Researcher: The target is a DUF6884 domain-containing protein, or possibly one domain of it: MSTTQREVGLVSCVKSKHDEPTVPKDLYTSTYFAKMRAYAEQEHDDWWILSAKHGLLAPDGPPIAPYDETLSGARKARKREWADRVVDDLDDAGLLAEDVRLVVYAGRDYYEELLPLLSETPVAAVEIPTEGLQIGKTLAWYTDRIDV

The starting design is a 65-residue minibinder: NVYYSEEFQKVYEKNKDLLAQFPKFEDVEEFDNSYLVVMLDKNGKKYALEFSKESGELLSKYRLR

The two are predicted to dock like this:
Amino acid sequence: MSTTQREVGLVSCVKSKHDEPTVPKDLYTSTYFAKMRAYAEQEHDDWWILSAKHGLLAPDGPPIAPYDETLSGARKARKREWADRVVDDLDDAGLLAEDVRLVVYAGRDYYEELLPLLSETPVAAVEIPTEGLQIGKTLAWYTDRIDV
Amino acid sequence: NVYYSEEFQKVYEKNKDLLAQFPKFEDVEEFDNSYLVVMLDKNGKKYALEFSKESGELLSKYRLR
Repeated sequence: MSTTQREVGLVSCVKSKHDEPTVPKDLYTSTYFAKMRAYAEQEHDDWWILSAKHGLLAPDGPPIAPYDETLSGARKARKREWADRVVDDLDDAGLLAEDVRLVVYAGRDYYEELLPLLSETPVAAVEIPTEGLQIGKTLAWYTDRIDV
Repeated sequence: NVYYSEEFQKVYEKNKDLLAQFPKFEDVEEFDNSYLVVMLDKNGKKYALEFSKESGELLSKYRLR
């Protein structure tokens, strides 16, 4: 058995999007998303998008239409329903295994109901590197750690 | 869209002397309690500026690579 664990990045979506169907990783147009994506691609060979509308979304999947759904400011019940779906999607993708470390690049609205559910799964760890940082500091955190 | 909202424009106007240093607007994202604005200065250097929605005050300024 290998002692090396798989690190899988999970990157939250943002509100700003292109106005036409676009490959998921390219759909989101904010500097904030660009930095999260750049860091996740630097650190992991495998990463997925946490989409408010689609749940777990493959970054290289078929083009998807822009959408307005967001968890920003959403009620707890909505966040729980979404988090339950994401866990199901992770299971379907084979990402809830004892050799997987999940690294979450997201703000509190996306991780707060997801994290408790993930803690009940077999994954080796769940990490949130920017947990507790304000948005401006989070952007700087990524910027300082992205290699040129 | 956020750029043209009355709420953001009030923040912009409150900070117009600061923002005069950044002639090129690139991006704004709205969060629960703040706006995150990406601007370029006159030399093309990129900055992230975060403003409080409640007070309109600058919360942070970071150079982006």

Where does it sit?

Modeller: It covers target loops around V14–S16, S30 and S72, and helical surfaces including T31, Y32 and I135–D144. The structures are computed, and every binding change reflects a prediction about the interface rather than a measurement. Each mutant is compared with the template, meaning the best design so far.

Researcher: Binder A48, in strand 3, only grazes target L139. What does A48Y do?

Modeller: It is predicted to be deleterious. The mutant cannot be placed reliably on the target, so crowding by the large ring is only a guess.

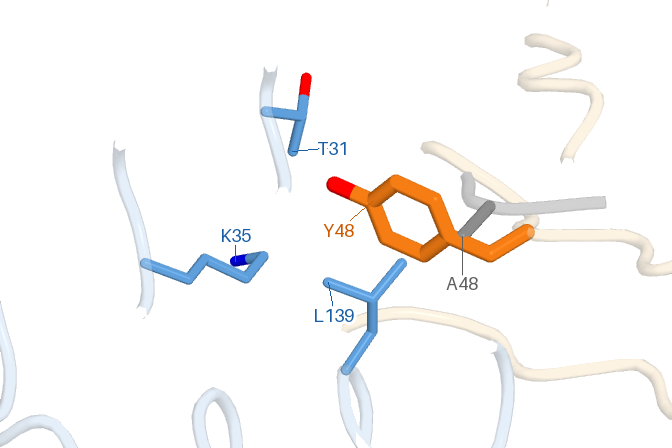
A48Y near target T31, K35 and L139, with the old side chain gray, the new one orange and target residues blue. These views use one predicted model apiece and draw its polar contacts as dashes; the text counts only contacts that most of the models share.

Researcher: Binder E29, in strand 1, rests against target V14 and hydrogen-bonds to S16 and the K15 backbone. What about E29D?

Modeller: The predicted effect is positive, and this becomes the template. D29 trades those contacts for packing and a hydrogen bond with target S30. The shorter side chain may hold the same charge at a more suitable reach.

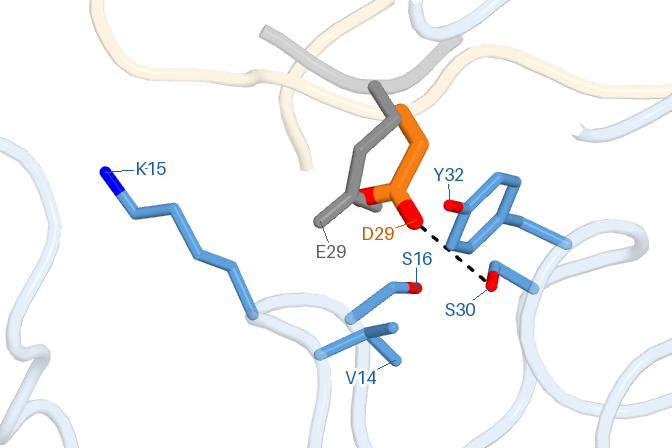
E29D with target V14, K15, S16, S30 and Y32.

Researcher: Binder L36, in strand 2, lies against target I135 and L139. How does L36V fare?

Modeller: It is predicted to bind more weakly. Valine touches I135 and G136 but loses L139, probably because it is too short to cover this hydrophobic patch.

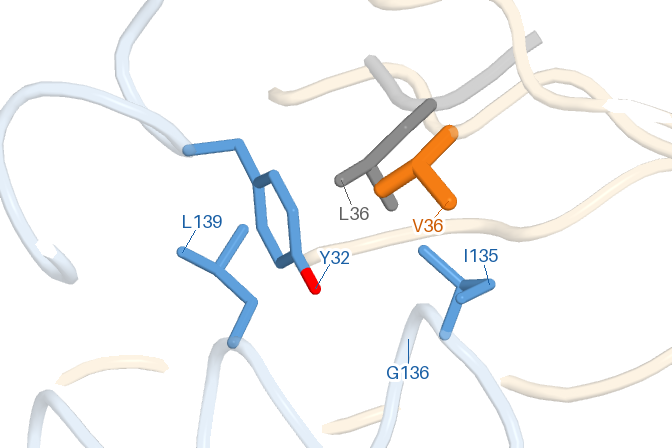
L36V with target Y32, I135, G136 and L139.

Researcher: The binder's terminal R65 brushes target T143 and D144. And R65Y?

Modeller: The predicted effect is negative. Tyrosine only skims D144, although binder D29 gains a hydrogen bond to target S16. These contacts do not explain the decline.

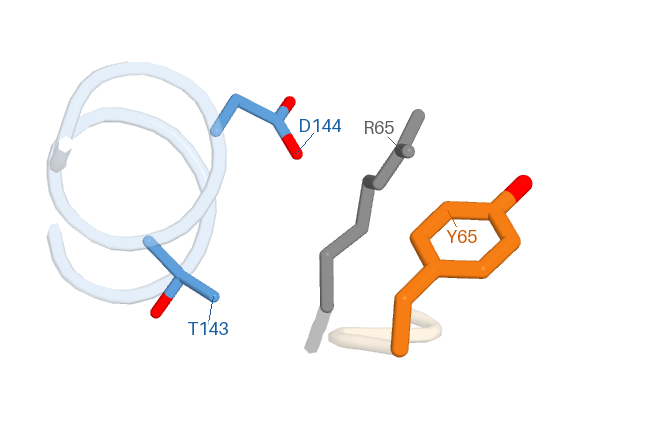
R65Y with target T143 and D144.

Researcher: Binder E50, in strand 3, hydrogen-bonds to the backbone of target G136. What happens with E50D?

Modeller: This replacement is predicted to be beneficial and is carried forward. D50 keeps the bond and also nestles against G136. Binder D29 gains contact with target V14 and a bond to the S16 backbone, binder Y62 reaches target T143, and binder L64 leaves target A140. The benefit may come from the wider interface settling differently.

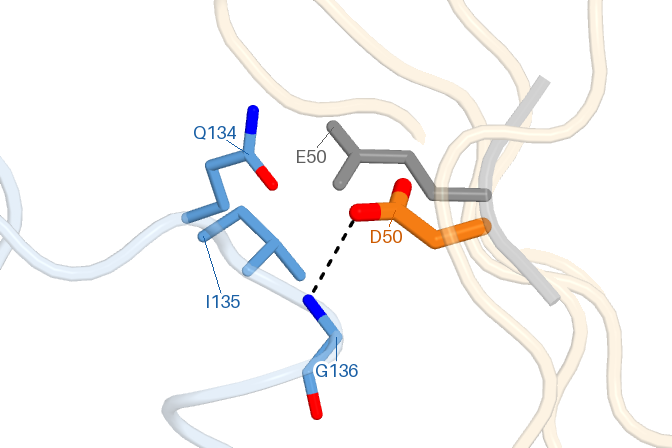
E50D with target Q134, I135 and G136.

Researcher: Binder Y62, in strand 4, covers target A140 and T143 and hydrogen-bonds to D144. What about Y62V?

Modeller: Weaker binding is predicted. Valine makes only glancing contact with target G136, K137 and A140, and binder D50 loses its hold on G136. New packing by binder D27 and L64 apparently cannot replace the ring's reach and its hydroxyl.

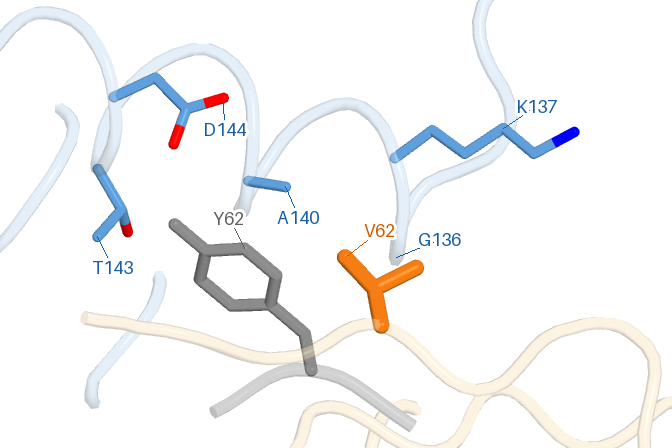
Y62V with target G136, K137, A140, T143 and D144.

Researcher: Binder Y35, in strand 2, has no consistent contact with the target. What does Y35F do?

Modeller: It is predicted to bind more tightly, so F35 joins the template. Phenylalanine makes no lasting contact either. Removing the hydroxyl might help the binder's own fold, but the interface offers no explanation.

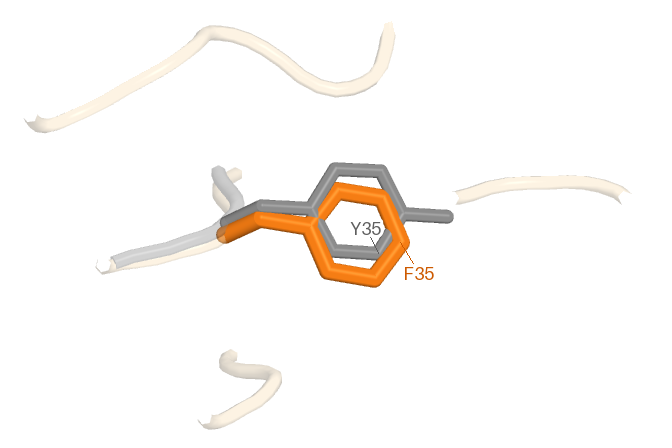
Y35F, with no target residue near enough to draw.

Researcher: Binder P23, in a loop, also lacks a regular target partner. And P23A?

Modeller: It is predicted to be neutral, and proline stays. Alanine finds no partner either. Binder V28 and D29 lose some contacts with target V14–S16, at no evident cost.

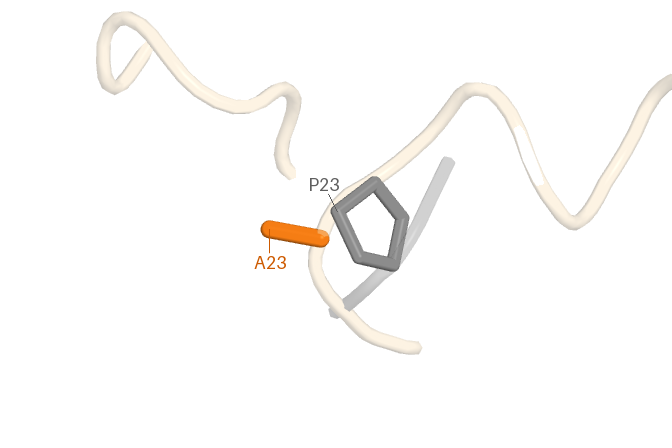
P23A, with no target residue in drawing range.

Researcher: Binder R65 now lightly touches target T143 and I146. How does R65T fare?

Modeller: Predicted binding is essentially unchanged, and the template keeps arginine. Threonine has no persistent target contact. The charge seems dispensable here, so its loss alone is unlikely to explain R65Y.

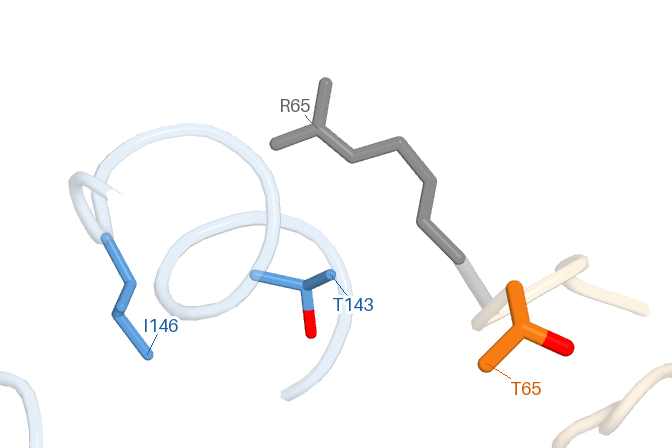
R65T with target T143 and I146.

Researcher: Binder L59, in strand 4, just reaches target Q134. What about L59Y?

Modeller: The prediction is neutral, so leucine remains. Tyrosine also only brushes Q134, suggesting that the ring adds little useful surface.

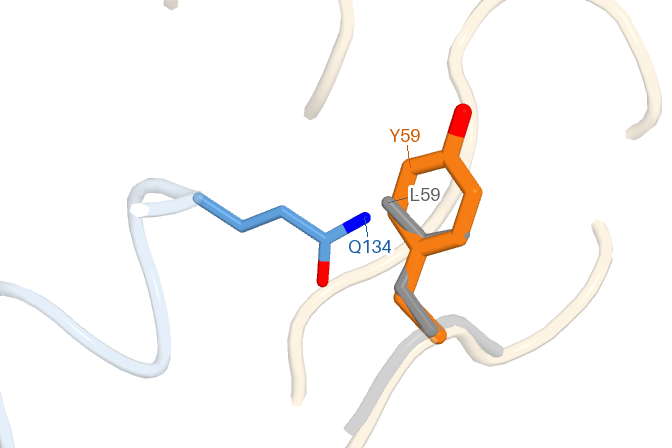
L59Y with target Q134.

Researcher: Binder V28, in strand 1, hydrogen-bonds through its backbone to target S16. What follows from V28N?

Modeller: The predicted effect is strongly negative. The bond disappears, leaving faint contact with target S16 and S30. Valine favors strand geometry much more than asparagine does, so it may hold this backbone in position.

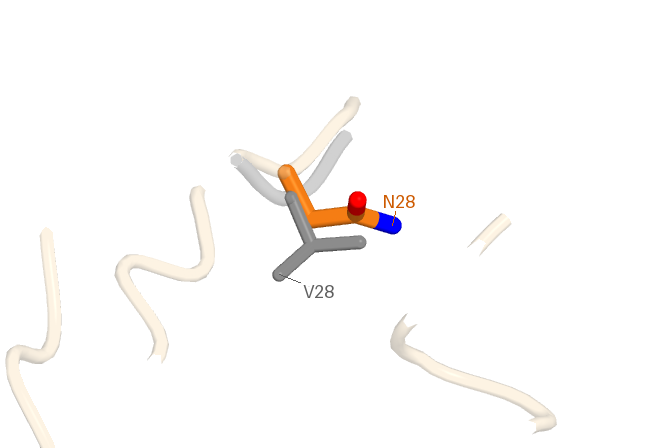
V28N, with no target residue close enough to show.

Researcher: Binder L36 now sits against target Y32, I135 and L139. What does L36Y do?

Modeller: It is predicted to be highly deleterious, and no dependable bound arrangement emerges. Taken with L36V, this suggests a close fit in which valine is too small and tyrosine too bulky or polar.

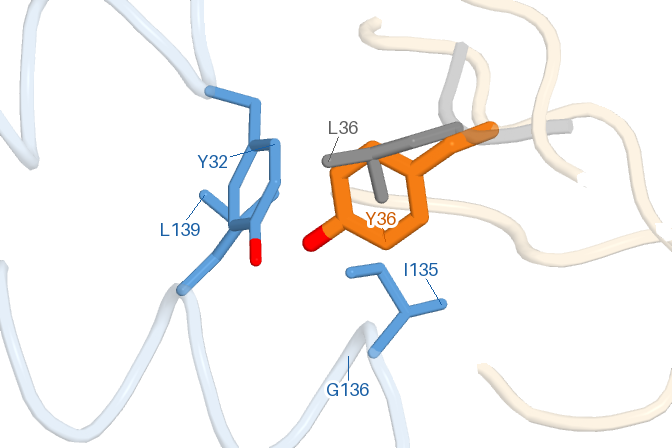
L36Y with target Y32, I135, G136 and L139.

Researcher: Binder D29 now contacts target V14, S16 and S30, hydrogen-bonding to both serines and the K15 and S16 backbones. What about the reversal, D29E?

Modeller: This mutant is predicted to bind far more weakly. Glutamate retains only the V14 contact and the S30 bond. Binder V28 also loses its bond to target S16, and binder E30 its packing against target K15. As E29D suggested, the extra methylene probably fits this polar site poorly.

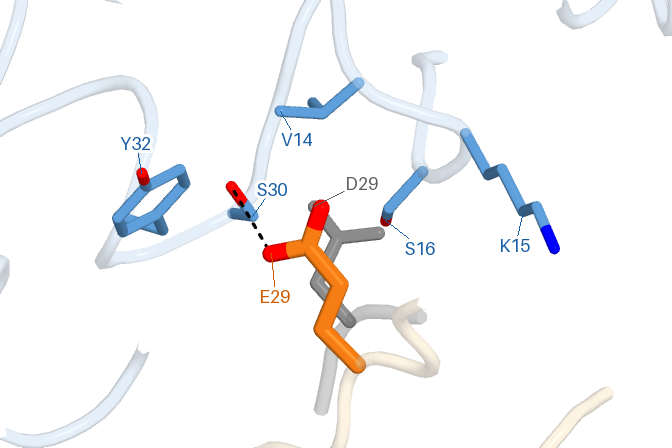
D29E with target V14, K15, S16, S30 and Y32.

Researcher: Binder S60, in strand 4, makes marginal contact with target G136 and K137. And S60Y?

Modeller: Tighter binding is predicted, making this the new template. Tyrosine lies against both residues, and binder R65 gains a salt bridge to target D144. The ring likely covers surface that serine leaves open.

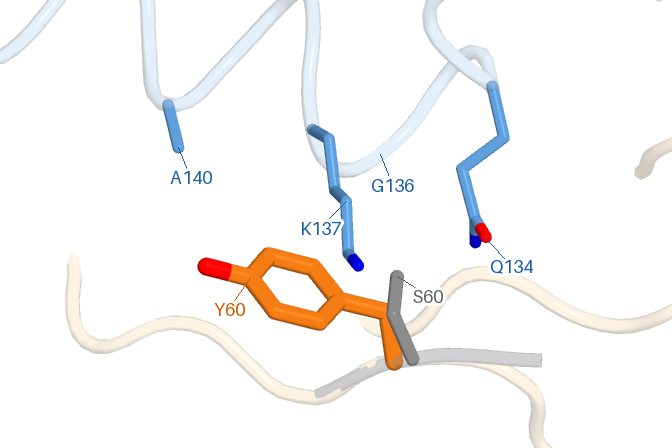
S60Y with target Q134, G136, K137 and A140.

Researcher: Binder F31, in a loop, presses against target Y32 and I135. How does F31Q fare?

Modeller: A large negative effect is predicted. Glutamine touches the same residues but is probably a poor substitute for a hydrophobic ring. Although binder D32 gains contact with target S72 and D109, binder D29 loses its bonds to target K15 and S16, and binder K53 approaches the similarly charged K15.

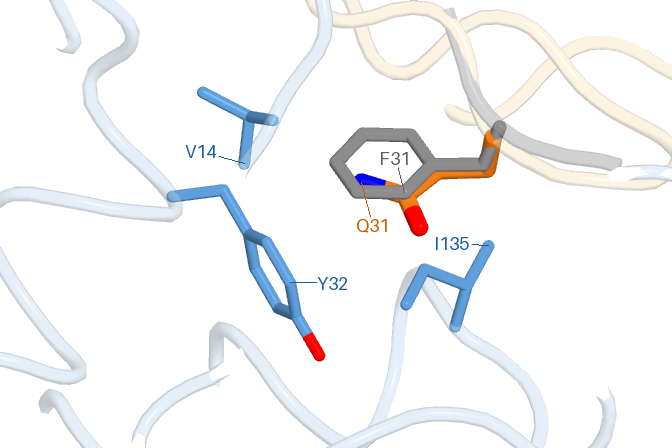
F31Q with target V14, Y32 and I135.

Researcher: Binder D50 touches target G136 and bonds to its backbone. What about D50E?

Modeller: It is predicted to be neutral, and D50 stays. Glutamate keeps both interactions, touches target I135 and bonds to Q134, while binder V28 and D29 each lose a bond to target S16. These changes may cancel, and aspartate's earlier advantage seems to depend on the surrounding sequence.

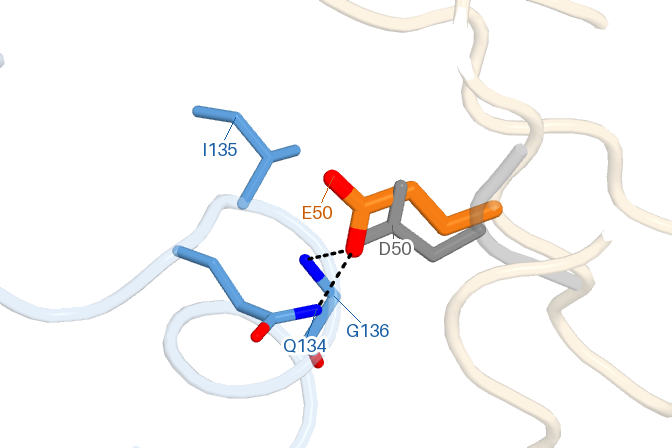
D50E with target Q134, I135 and G136.

Researcher: Which design is best overall?

Modeller: E29D/Y35F/E50D/S60Y, which has a confidently modelled interface and is predicted to bind far more tightly than the start. Its sequence is: NVYYSEEFQKVYEKNKDLLAQFPKFEDVDEFDNSFLVVMLDKNGKKYALDFSKESGELLYKYRLR

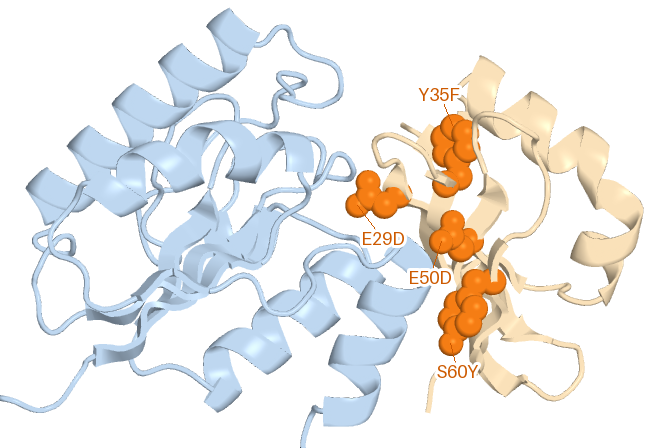
The final complex, with the target pale blue, the binder pale orange and side chains that differ from the start as orange spheres.

Researcher: What does this target want from a binder?

Modeller: The predictions favor a precise polar fit beside a hydrophobic patch. On the polar side, they prefer a short aspartate at binder position 29, bonding to target K15, S16 and S30, next to a strand-forming valine at 28. Over target Y32, I135 and L139, they prefer the binder's nonpolar F31 and medium-sized L36. Tyrosines at binder positions 60 and 62 extend the interface along the target's G136–D144 helix, and either acidic residue at 50 can bond to the G136 backbone. Binder F35 is also favored, for reasons the contacts leave unclear.

They argue against lengthening binder residue 29, putting polar amides at 28 or 31, shrinking 36 or 62, and placing tyrosine at 36, 48 or 65. Added bulk appears to help where it gains real packing, as at 60.